# Fitting an antibody to an RCK C-terminal domain

The target is a bacterial RCK C-terminal domain-containing protein, or possibly one domain of it. The site combines a largely polar loop with helices that mix acidic and nonpolar side chains.

Target sequence: MKPAVVDFIEFATRSGNLELQMEEIKVKGTSHIVDRSLDECGIRKEMGIIIVAIKRESGEMKFNPTSTSIIKQGDTLVAMGETKQLQALEDLVGV

Starting antibody Fv: VH: QVQLVESGGGLVKPGGSLRLSCVSSGFDIKNALMSWVRQAPGGGLEWVANIIQLLNDIYYVDSVKGRFTSSRDNTKNSLFLQLNSLRAEDTGIYYCTRQGLRYFNWGQGTLVTVSS VL: DVVLTQSPLSLPVILGQPASISCRSSQSLDEGSGNRDLNWFQQRPGQSPRRLIYKISNRASGVPERFSGSGSGTDFTLEISRVEAEDVGIYYCMQLGKNSYTFGQGTKVEIK

In silico complex, binder last:
């Protein structure tokens, strides 16, 4: 295991100070982000949230989406970030 | 504590202009769904503008397109509505709102009166 | 465009008795996975509106259990199981879509 990966794991799991969370956010069909790319939505740039996967309505999981990946109706976003920002994203776009 | 405080209303003649302000606290306006909603003297509510900060998108109700322009200053956590070419039917209380799945916040409103 | 029509527009009520307000949509709101939301707002005299119900039947935070919402398709109802004095005011239904935001005309609730 590489030293930097070990350091990151130790930092992410450090007791009492871990703020990093992973959540599923079901996108509301009338959400303003439907038919927009991840880049256009400002999720990473403005909210500091990483979208690690998009689950399509069909059940297909698209891991590691690119900035040009399009959010579609019925999508569920697998998002990682601070709890406060994840709650804000869910309030903006979720069901 | 979430607060929305509107200001800038007043009495103006038809064809005149006003600039409304909404100063926000308790949340970050840059990540918010904000709206302007007005209430006519008879009580009716009408959505005037939707501001989706994250996308830099602004939508207006047809009756105000070309006359009203919304803007923001994220460093002051403030939303603005420029009201131009005002008409009698624009008279009402103008509210600033913030919406989300689990909340819908309203300010106290600012009165706009358009009368000759 | 979606039009919301409330009935009645004026509703005299008796303290402790149930009350009901109807909202009808010109178009069905049963579109997919909740793509169109039906909300209810209350505006007490001299106050700003507050949300009572979202997504047809979910009570907003801090809203008493005596308020409930129901409906589907084009017909929606707000019910107050036991009217209290503080329930006086104007009640609005509202449809929340992507680019279409409409309010009903309002129902004025007064104590008899």
């Amino acid at each position: 295991m590489k030293p930097a990966v070990v350091d990151f794991i130790e930092f992410a799991t450090r007791s009492g100070n871990l703020e990093l969370q992973m959540e599923e956010i079901k996108v509301k069909g009338t959400s303003h982000i439907v038919d927009r790319s991840l880049d256009e939505c400002g999720i990473r740039k403005e909210m500091g949230i990483i979208i690690v996967a998009i689950k399509r309505e069909s059940g297909e999981m698209k891991f590691n989406p690119t900035s040009t990946s399009i959010i579609k109706q019925g999508d569920t976003l697998v998002a990682m970030g601070e709890t406060k920002q994840l709650q804000a994203l869910e309030d903006l776009v979720g069901v | 504590q979430v607060q929305l405080v509107e200001s800038g209303g007043g009495l103006v003649k038809p064809g005149g202009s006003l600039r409304l302000s909404c100063v926000s606290s308790g949340f970050d306006i840059k990540n918010a769904l904000m709206s302007w909603v007005r209430q006519a003297p008879g009580g009716g509510l009408e959505w005037v503008a939707n501001i989706i900060q994250l996308l830099n998108d602004i939508y207006y109700v047809d009756s105000v397109k070309g006359r009203f322009t919304s803007s923001r200053d994220n460093t002051k956590n403030s939303l603005f509505l420029q009201l131009n070419s005002l008409r009698a039917e624009d008279t009402g209380i103008y509210y600033c709102t913030r919406q989300g799945l689990r909340y819908f916040n309203w300010g106290q409103g600012t009165l706009v009166t358009v009368s000759s | 465009d979606v039009v919301l029509t409330q009935s009645p527009l004026s509703l005299p009520v008796i303290l402790g008795q149930p009350a009901s307000i109807s909202c009808r949509s010109s178009q069905s709101l049963d579109e997919g996975s909740g793509n169109r939301d039906l909300n209810w707002f209350q505006q007490r005299p001299g106050q700003s509106p507050r949300r009572l119900i979202y997504k047809i039947s979910n009570r907003a935070s801090g809203v008493p259990e005596r308020f409930s919402g129901s409906g589907s398709g084009t017909d929606f109802t707000l019910e107050i199981s036991r009217v209290e004095a503080e329930d006086v005011g104007i009640y609005y239904c509202m449809q929340l879509g992507k680019n279409s935001y409409t309010f009903g005309q309002g129902t004025k609730v007064e104590i008899k």

Numbering is sequential along each chain and does not follow an antibody scheme. All structures and binding effects here are computed rather than measured. Each variant is made from, and compared with, the best design so far, called the parent.

## The H32 loop and the M47 patch

Problem 1. Heavy-chain I58 has no lasting contact with the target, while light-chain K98 rests against target T30 and H32. What do heavy-chain I58E and light-chain K98R do?

Solution. The swaps are predicted to be tolerated, with no gain, so the parent stays. Heavy-chain E58 remains unengaged. Light-chain R98 keeps target T30 and forms backbone-mediated hydrogen bonds with H32 and V34. Elsewhere, heavy-chain L101 loses its packing against target D91 and V95, which may offset the new bonds.

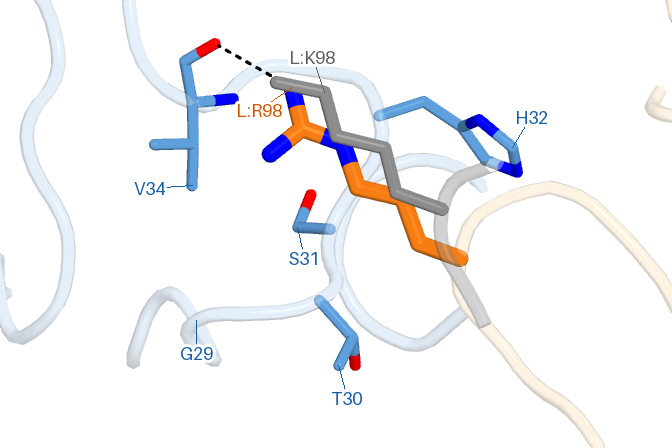
Light-chain K98R beside target T30, H32 and V34, with the old side chain gray, the new one orange and target residues blue. Each close-up shows one of several predicted models, with close polar atoms joined by dashes; a bond that most other predictions lack is treated as absent in the text.

Problem 2. Heavy-chain L54, in CDR-H2, lies against target C41, G42, E46 and M47. Light-chain S33 grazes target V95, and light-chain N99 has no steady partner. How does heavy-chain L54I with light-chain S33D/N99H fare?

Solution. The variant is predicted to bind more weakly. It cannot be placed reliably on the target, so contacts offer no explanation. Isoleucine branches closer to the backbone than leucine and may fit the M47 patch less well.

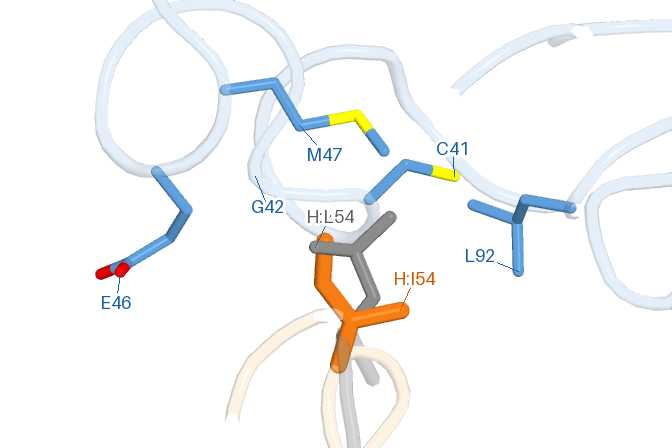
Heavy-chain L54I beside target C41, E46 and M47.

Problem 3. Heavy-chain N31 skims target E46, M47, Q85 and L92. Heavy-chain G100 just reaches target D91, as light-chain G97 does target T30. What follows from heavy-chain N31Y/G100E with light-chain G97N?

Solution. The predicted effect is strongly negative, and no dependable pose emerges. Glycine often occupies tight spaces, so either replacement could crowd its loop. Heavy-chain E100 would also bring negative charge near target D91.

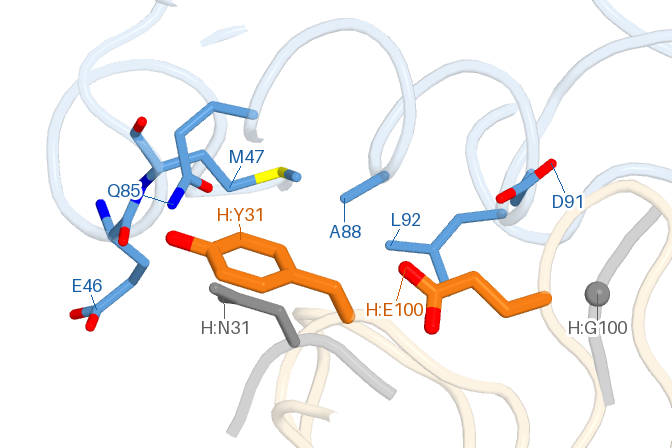
Heavy-chain N31Y/G100E, laid onto the parent's pose, near target E46, M47, D91 and L92.

## The D91 helix and the T30 edge

Problem 4. Heavy-chain L101, in CDR-H3, shares a backbone hydrogen bond with target D91 and leans on D91 and V95. Light-chain N35 touches target G29. What is the effect of heavy-chain L101K with light-chain N35D?

Solution. Predicted binding is about the same, and the parent stays. Heavy-chain K101 keeps the old contacts, adding a salt bridge to target E90 and a hydrogen bond to the V95 backbone. Light-chain D35 meets target K28 and bonds to the G29 backbone. The cost of stripping water from the new charges may cancel what they gain.

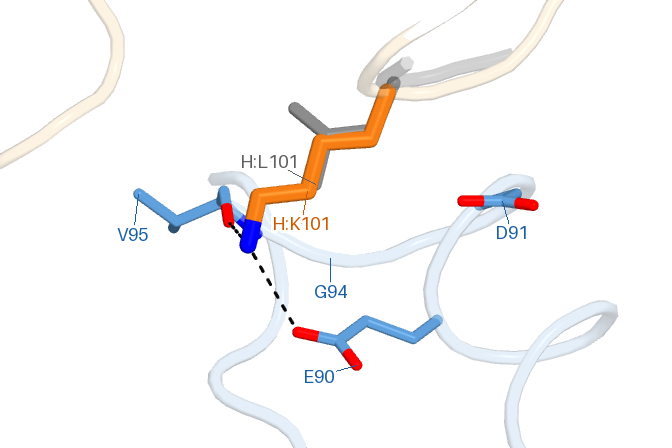
Heavy-chain L101K beside target E90, D91 and V95.

Problem 5. Heavy-chain L101 still contacts target D91 and V95, and light-chain K98 still lies along target T30 and H32. What about heavy-chain L101D with light-chain K98G?

Solution. This pair is predicted to weaken binding greatly, leaving the pose uncertain. Aspartate would face the acidic target E90 and D91, while glycine removes a side chain that packed against the loop. Either could be responsible.

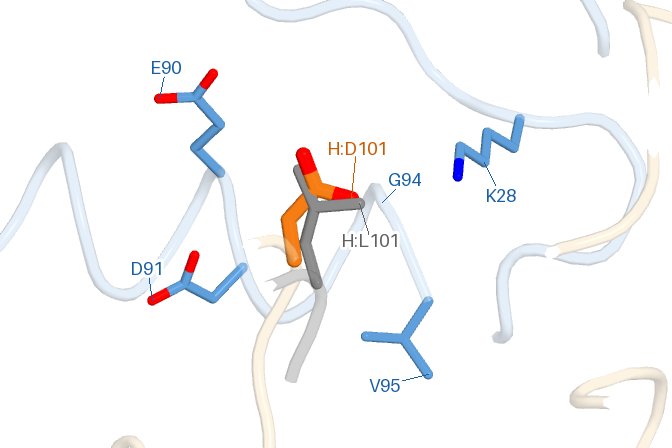
Heavy-chain L101D near target K28, E90, D91 and V95.

Problem 6. Heavy-chain N31 lightly brushes the target's M47 patch, and light-chain K98 meets target T30 and H32. How do heavy-chain N31V and light-chain K98I compare with the parent?

Solution. The computed effect is roughly neutral, so neither is kept. Heavy-chain V31 settles against target E46 and M47, while light-chain I98 retains target T30 but loses H32. The gain and loss in packing may balance.

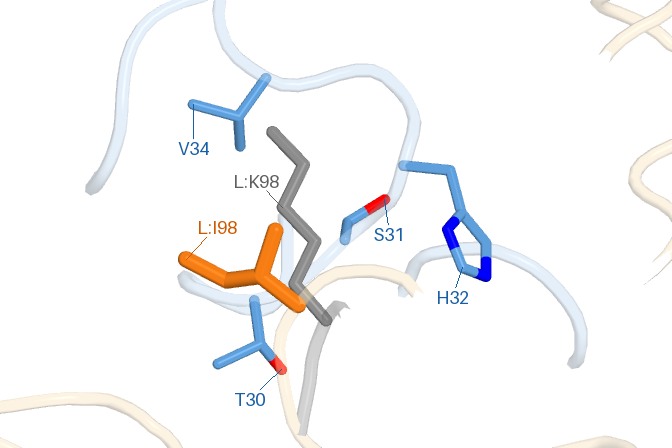
Light-chain K98I beside target T30, S31 and H32.

## Between H32 and the acidic helix

Problem 7. Heavy-chain I52, in CDR-H2, touches target H32, and heavy-chain R102 forms salt bridges with target E90 and D91. What does heavy-chain I52L/R102H do?

Solution. It is computed to be unfavorable, with no trustworthy pose. Histidine is shorter than arginine and mostly uncharged, so it probably cannot maintain the salt bridges. The leucine may contribute too.

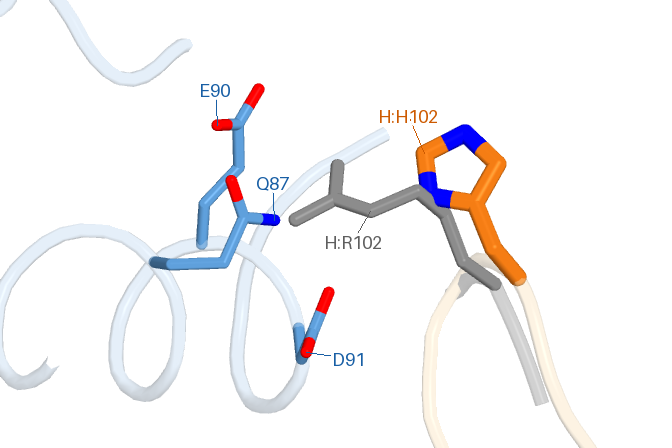
Heavy-chain R102H near target Q87, E90 and D91.

Problem 8. Heavy-chain I52 and Y103 rest on target H32 and D91 respectively, and light-chain N35 on target G29. What comes of heavy-chain I52F/Y103F with light-chain N35A?

Solution. The variant is predicted to bind more tightly and becomes the parent. Heavy-chain F52 keeps target H32 and also reaches I33 and L92. Heavy-chain F103 still meets target D91, while light-chain A35 drops out of contact. Nearby, heavy-chain L55 gains target E40 and heavy-chain L54 loses target G42. A larger ring covering nonpolar surface is a plausible source of the gain, although no variant isolates it.

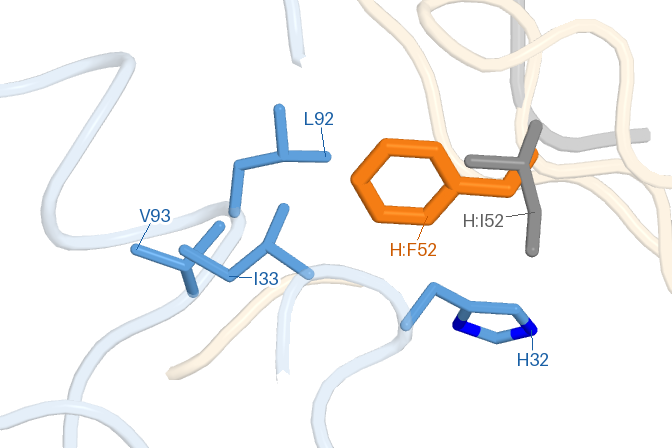
Heavy-chain I52F beside target H32, I33 and L92.

Problem 9. Heavy-chain F52 now spans target H32, I33 and L92, and light-chain G97 grazes target T30. How does heavy-chain F52L with light-chain G97R fare?

Solution. The swaps are predicted to be severely damaging, and the complex has no reliable arrangement. Leucine may cover less of the patch than the ring does, and arginine may not fit in glycine's place.

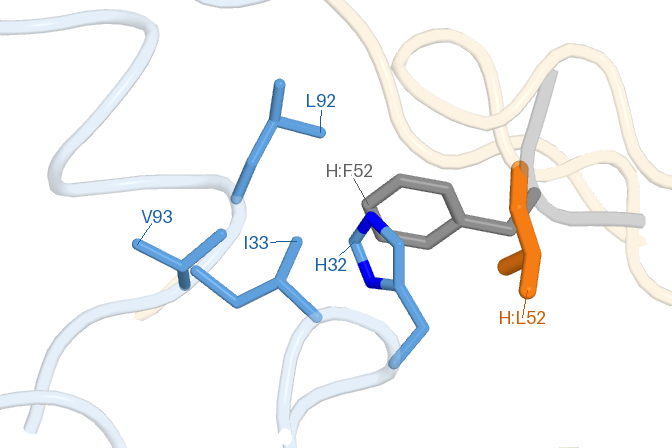
Heavy-chain F52L beside target H32, I33 and L92.

## The G29 loop and the helical faces

Problem 10. Heavy-chain G100 skims target D91, and light-chain A35 has no stable contact. Light-chain K98 lies against target T30 and S31, with its backbone bonded to H32. What do heavy-chain G100K and light-chain A35H/K98M do?

Solution. Much weaker binding is predicted, without a credible pose. Variants with either charge at heavy-chain position 100 fare badly, which suggests a need for glycine's size or flexibility, though both carry other swaps.

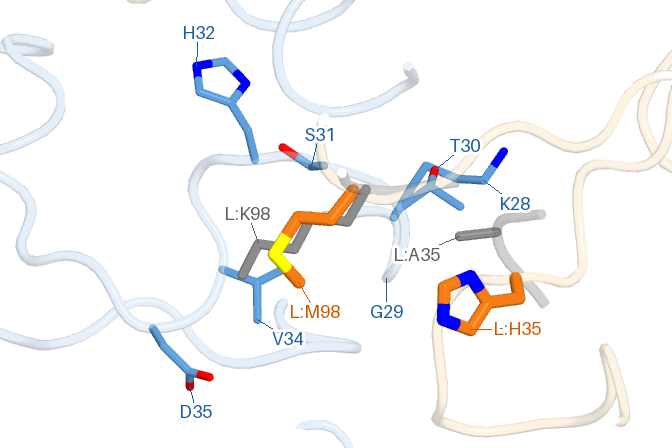
Light-chain A35H/K98M near target K28, G29, T30 and H32.

Problem 11. Heavy-chain N31 brushes target E46, M47 and L92, heavy-chain Y59 leans on target H32, and light-chain G97 just reaches target T30. What follows from heavy-chain N31R/Y59E with light-chain G97F?

Solution. The combination is computed to be highly unfavorable, and its placement is unresolved. Arginine could in principle pair with target E46, but losing the tyrosine ring or replacing glycine with a bulky residue may outweigh that.

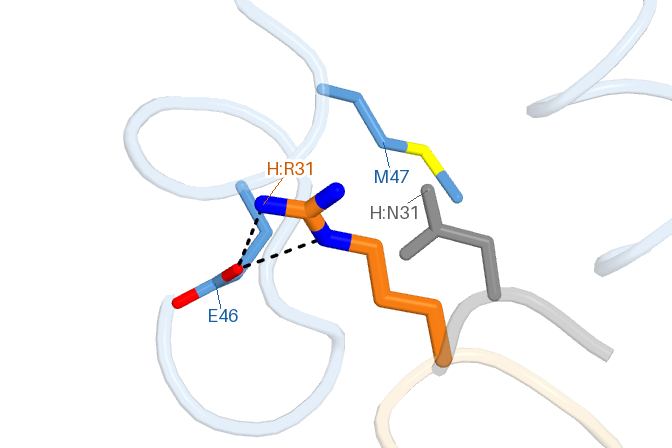
Heavy-chain N31R near target E46 and M47.

Problem 12. Heavy-chain F103 sits against target D91, while light-chain A35, in CDR-L1, is unengaged. What is the effect of heavy-chain F103R with light-chain A35D?

Solution. The pair is predicted to strengthen binding, and this variant becomes the parent. Heavy-chain R103 keeps the packing against target D91 and adds a salt bridge and a backbone hydrogen bond to it, while heavy-chain R102 gives up its own bridge there. Light-chain D35 bonds to the backbone of target G29. Elsewhere, heavy-chain K30, N31 and D57 gain contacts with target E46, M47 and H32 respectively.

A positive side chain probably suits this acidic spot better than a ring. Light-chain D35 brings no net gain in variant 4, which hints that the arginine matters more, but the accompanying swaps differ.

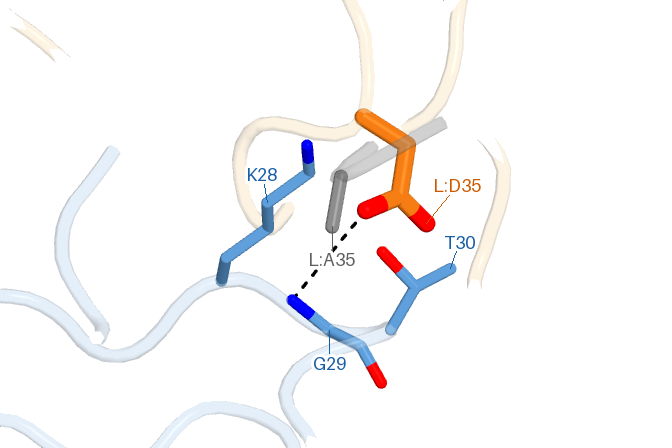
Light-chain A35D beside target K28, G29 and T30.

## The C-terminal tail and the M47 patch

Problem 13. Heavy-chain L101 now nestles against target E90, D91, G94 and V95, with backbone bonds to D91. Light-chain K98 touches target T30 and bonds to H32. How do heavy-chain L101K and light-chain K98R fare here?

Solution. The predicted effect is negative. Heavy-chain K101 bridges to target E90 and bonds to the V95 backbone, but no longer packs against E90 or G94. Light-chain R98 adds packing on target H32 but approaches the like-charged R36, and heavy-chain L54 loses target M47. Lost packing and repulsion may explain why swaps tolerated in earlier variants do not suit this parent.

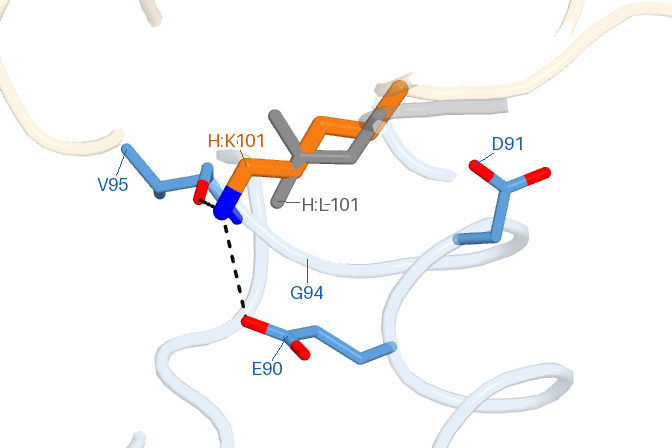
Heavy-chain L101K among target E90, D91, G94 and V95.

Problem 14. Heavy-chain L101 has the same seat between target E90 and V95, and light-chain S33 grazes target K26. What if heavy-chain L101K comes with light-chain S33D?

Solution. This variant is also predicted to bind more weakly. The lysine makes the same contacts as in variant 13, and light-chain D33 only skims target G29 and Q73. The shared swap suggests that leucine, which packs more broadly here than in the starting design, is now worth more than lysine's polar bonds.

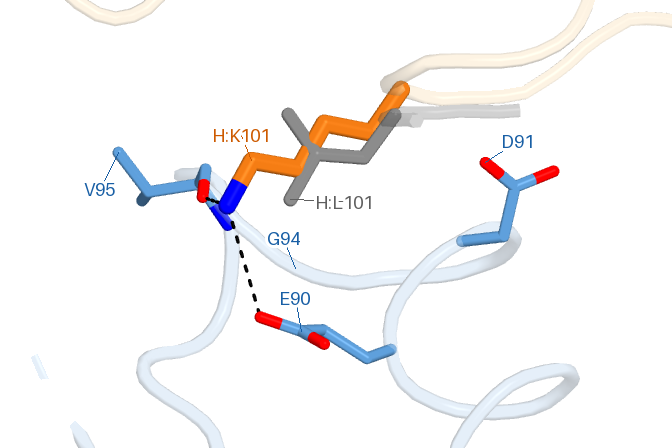
Heavy-chain L101K next to target E90, D91, G94 and V95.

Problem 15. Heavy-chain L54 lies against target E46, M47 and L92. Light-chain S33 brushes target K26, and light-chain K98 engages target T30 and H32. What comes of heavy-chain L54I with light-chain S33D/K98R?

Solution. The swaps are predicted to weaken binding sharply. Heavy-chain I54 trades target E46 for C41, and light-chain R98 adds contacts with target S31 and H32. Heavy-chain L55 and L101 lose packing against target E40 and D91 respectively, and heavy-chain D57 loses its bond to target H32. The altered branching may shift how the heavy chain sits.

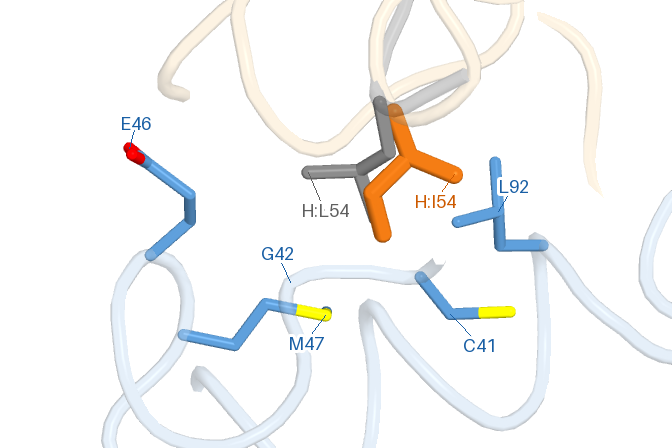
Heavy-chain L54I among target C41, E46, M47 and L92.

Problem 16. With heavy-chain L54 again on target E46, M47 and L92, and light-chain K98 on target T30 and H32, what do heavy-chain L54I and light-chain K98R do by themselves?

Solution. The predicted effect is again strongly negative, so the loss does not require light-chain S33D. Heavy-chain I54 touches only target C41. Light-chain R98 and D35 gain contacts along the target loop, but packing is lost at target E40, D91 and V95. Every variant containing heavy-chain L54I falls behind its parent, making that swap the likelier cause, although it is never tested alone.

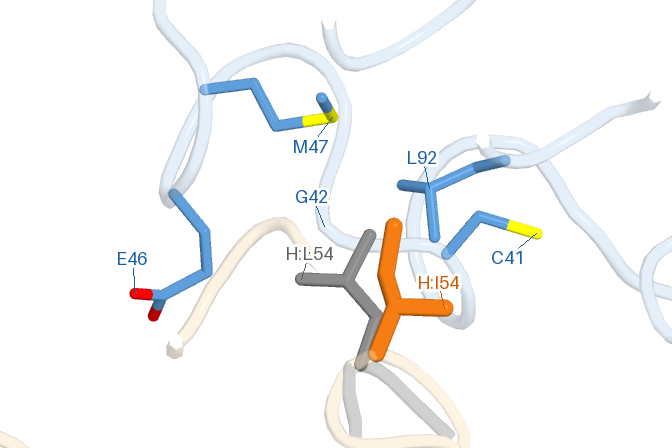
Heavy-chain L54I near target C41, G42, M47 and L92.

## The whole interface

The best design is variant 12, which differs from the start by heavy-chain I52F/Y103R and light-chain N35D. It is predicted to bind far more tightly than the starting design, with moderate confidence in the modelled interface.

Final sequence: VH: QVQLVESGGGLVKPGGSLRLSCVSSGFDIKNALMSWVRQAPGGGLEWVANIFQLLNDIYYVDSVKGRFTSSRDNTKNSLFLQLNSLRAEDTGIYYCTRQGLRRFNWGQGTLVTVSS VL: DVVLTQSPLSLPVILGQPASISCRSSQSLDEGSGDRDLNWFQQRPGQSPRRLIYKISNRASGVPERFSGSGSGTDFTLEISRVEAEDVGIYYCMQLGKNSYTFGQGTKVEIK

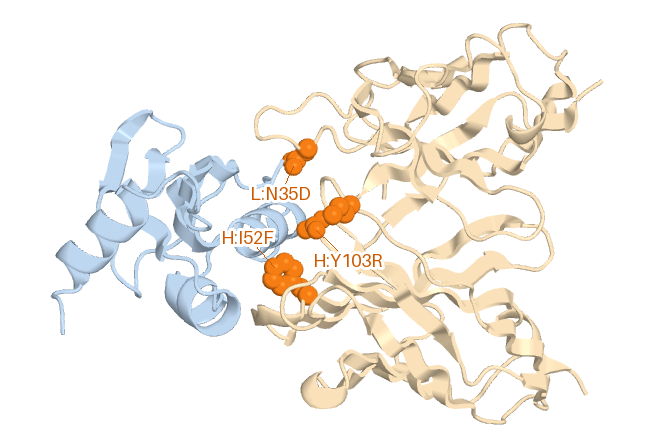
The final complex, with the target pale blue, the binder pale orange and the side chains that differ from the start as orange spheres.

The predictions favor nonpolar packing from CDR-H2: phenylalanine at heavy-chain 52 against target H32, I33 and L92, and leucine at heavy-chain 54 against target M47. Heavy-chain L55, D57 and Y59 support this around target H32 and R36. At the acidic helix, they favor arginines at heavy-chain 102 and 103, facing target E90 and D91, beside leucine at heavy-chain 101. Along the target loop, the favored design has light-chain D35 at target G29, light-chain D37 at target K28, and light-chain K98 at target T30 and H32.

Because the swaps come in groups, the cautions are inferences. The predictions argue against replacing heavy-chain G100 or light-chain G97, and against leucine at heavy-chain 52 or isoleucine at heavy-chain 54. They also disfavor aspartate at heavy-chain 101, and lysine there in the final design. Extra polar bonds appear to help little when they cost existing packing.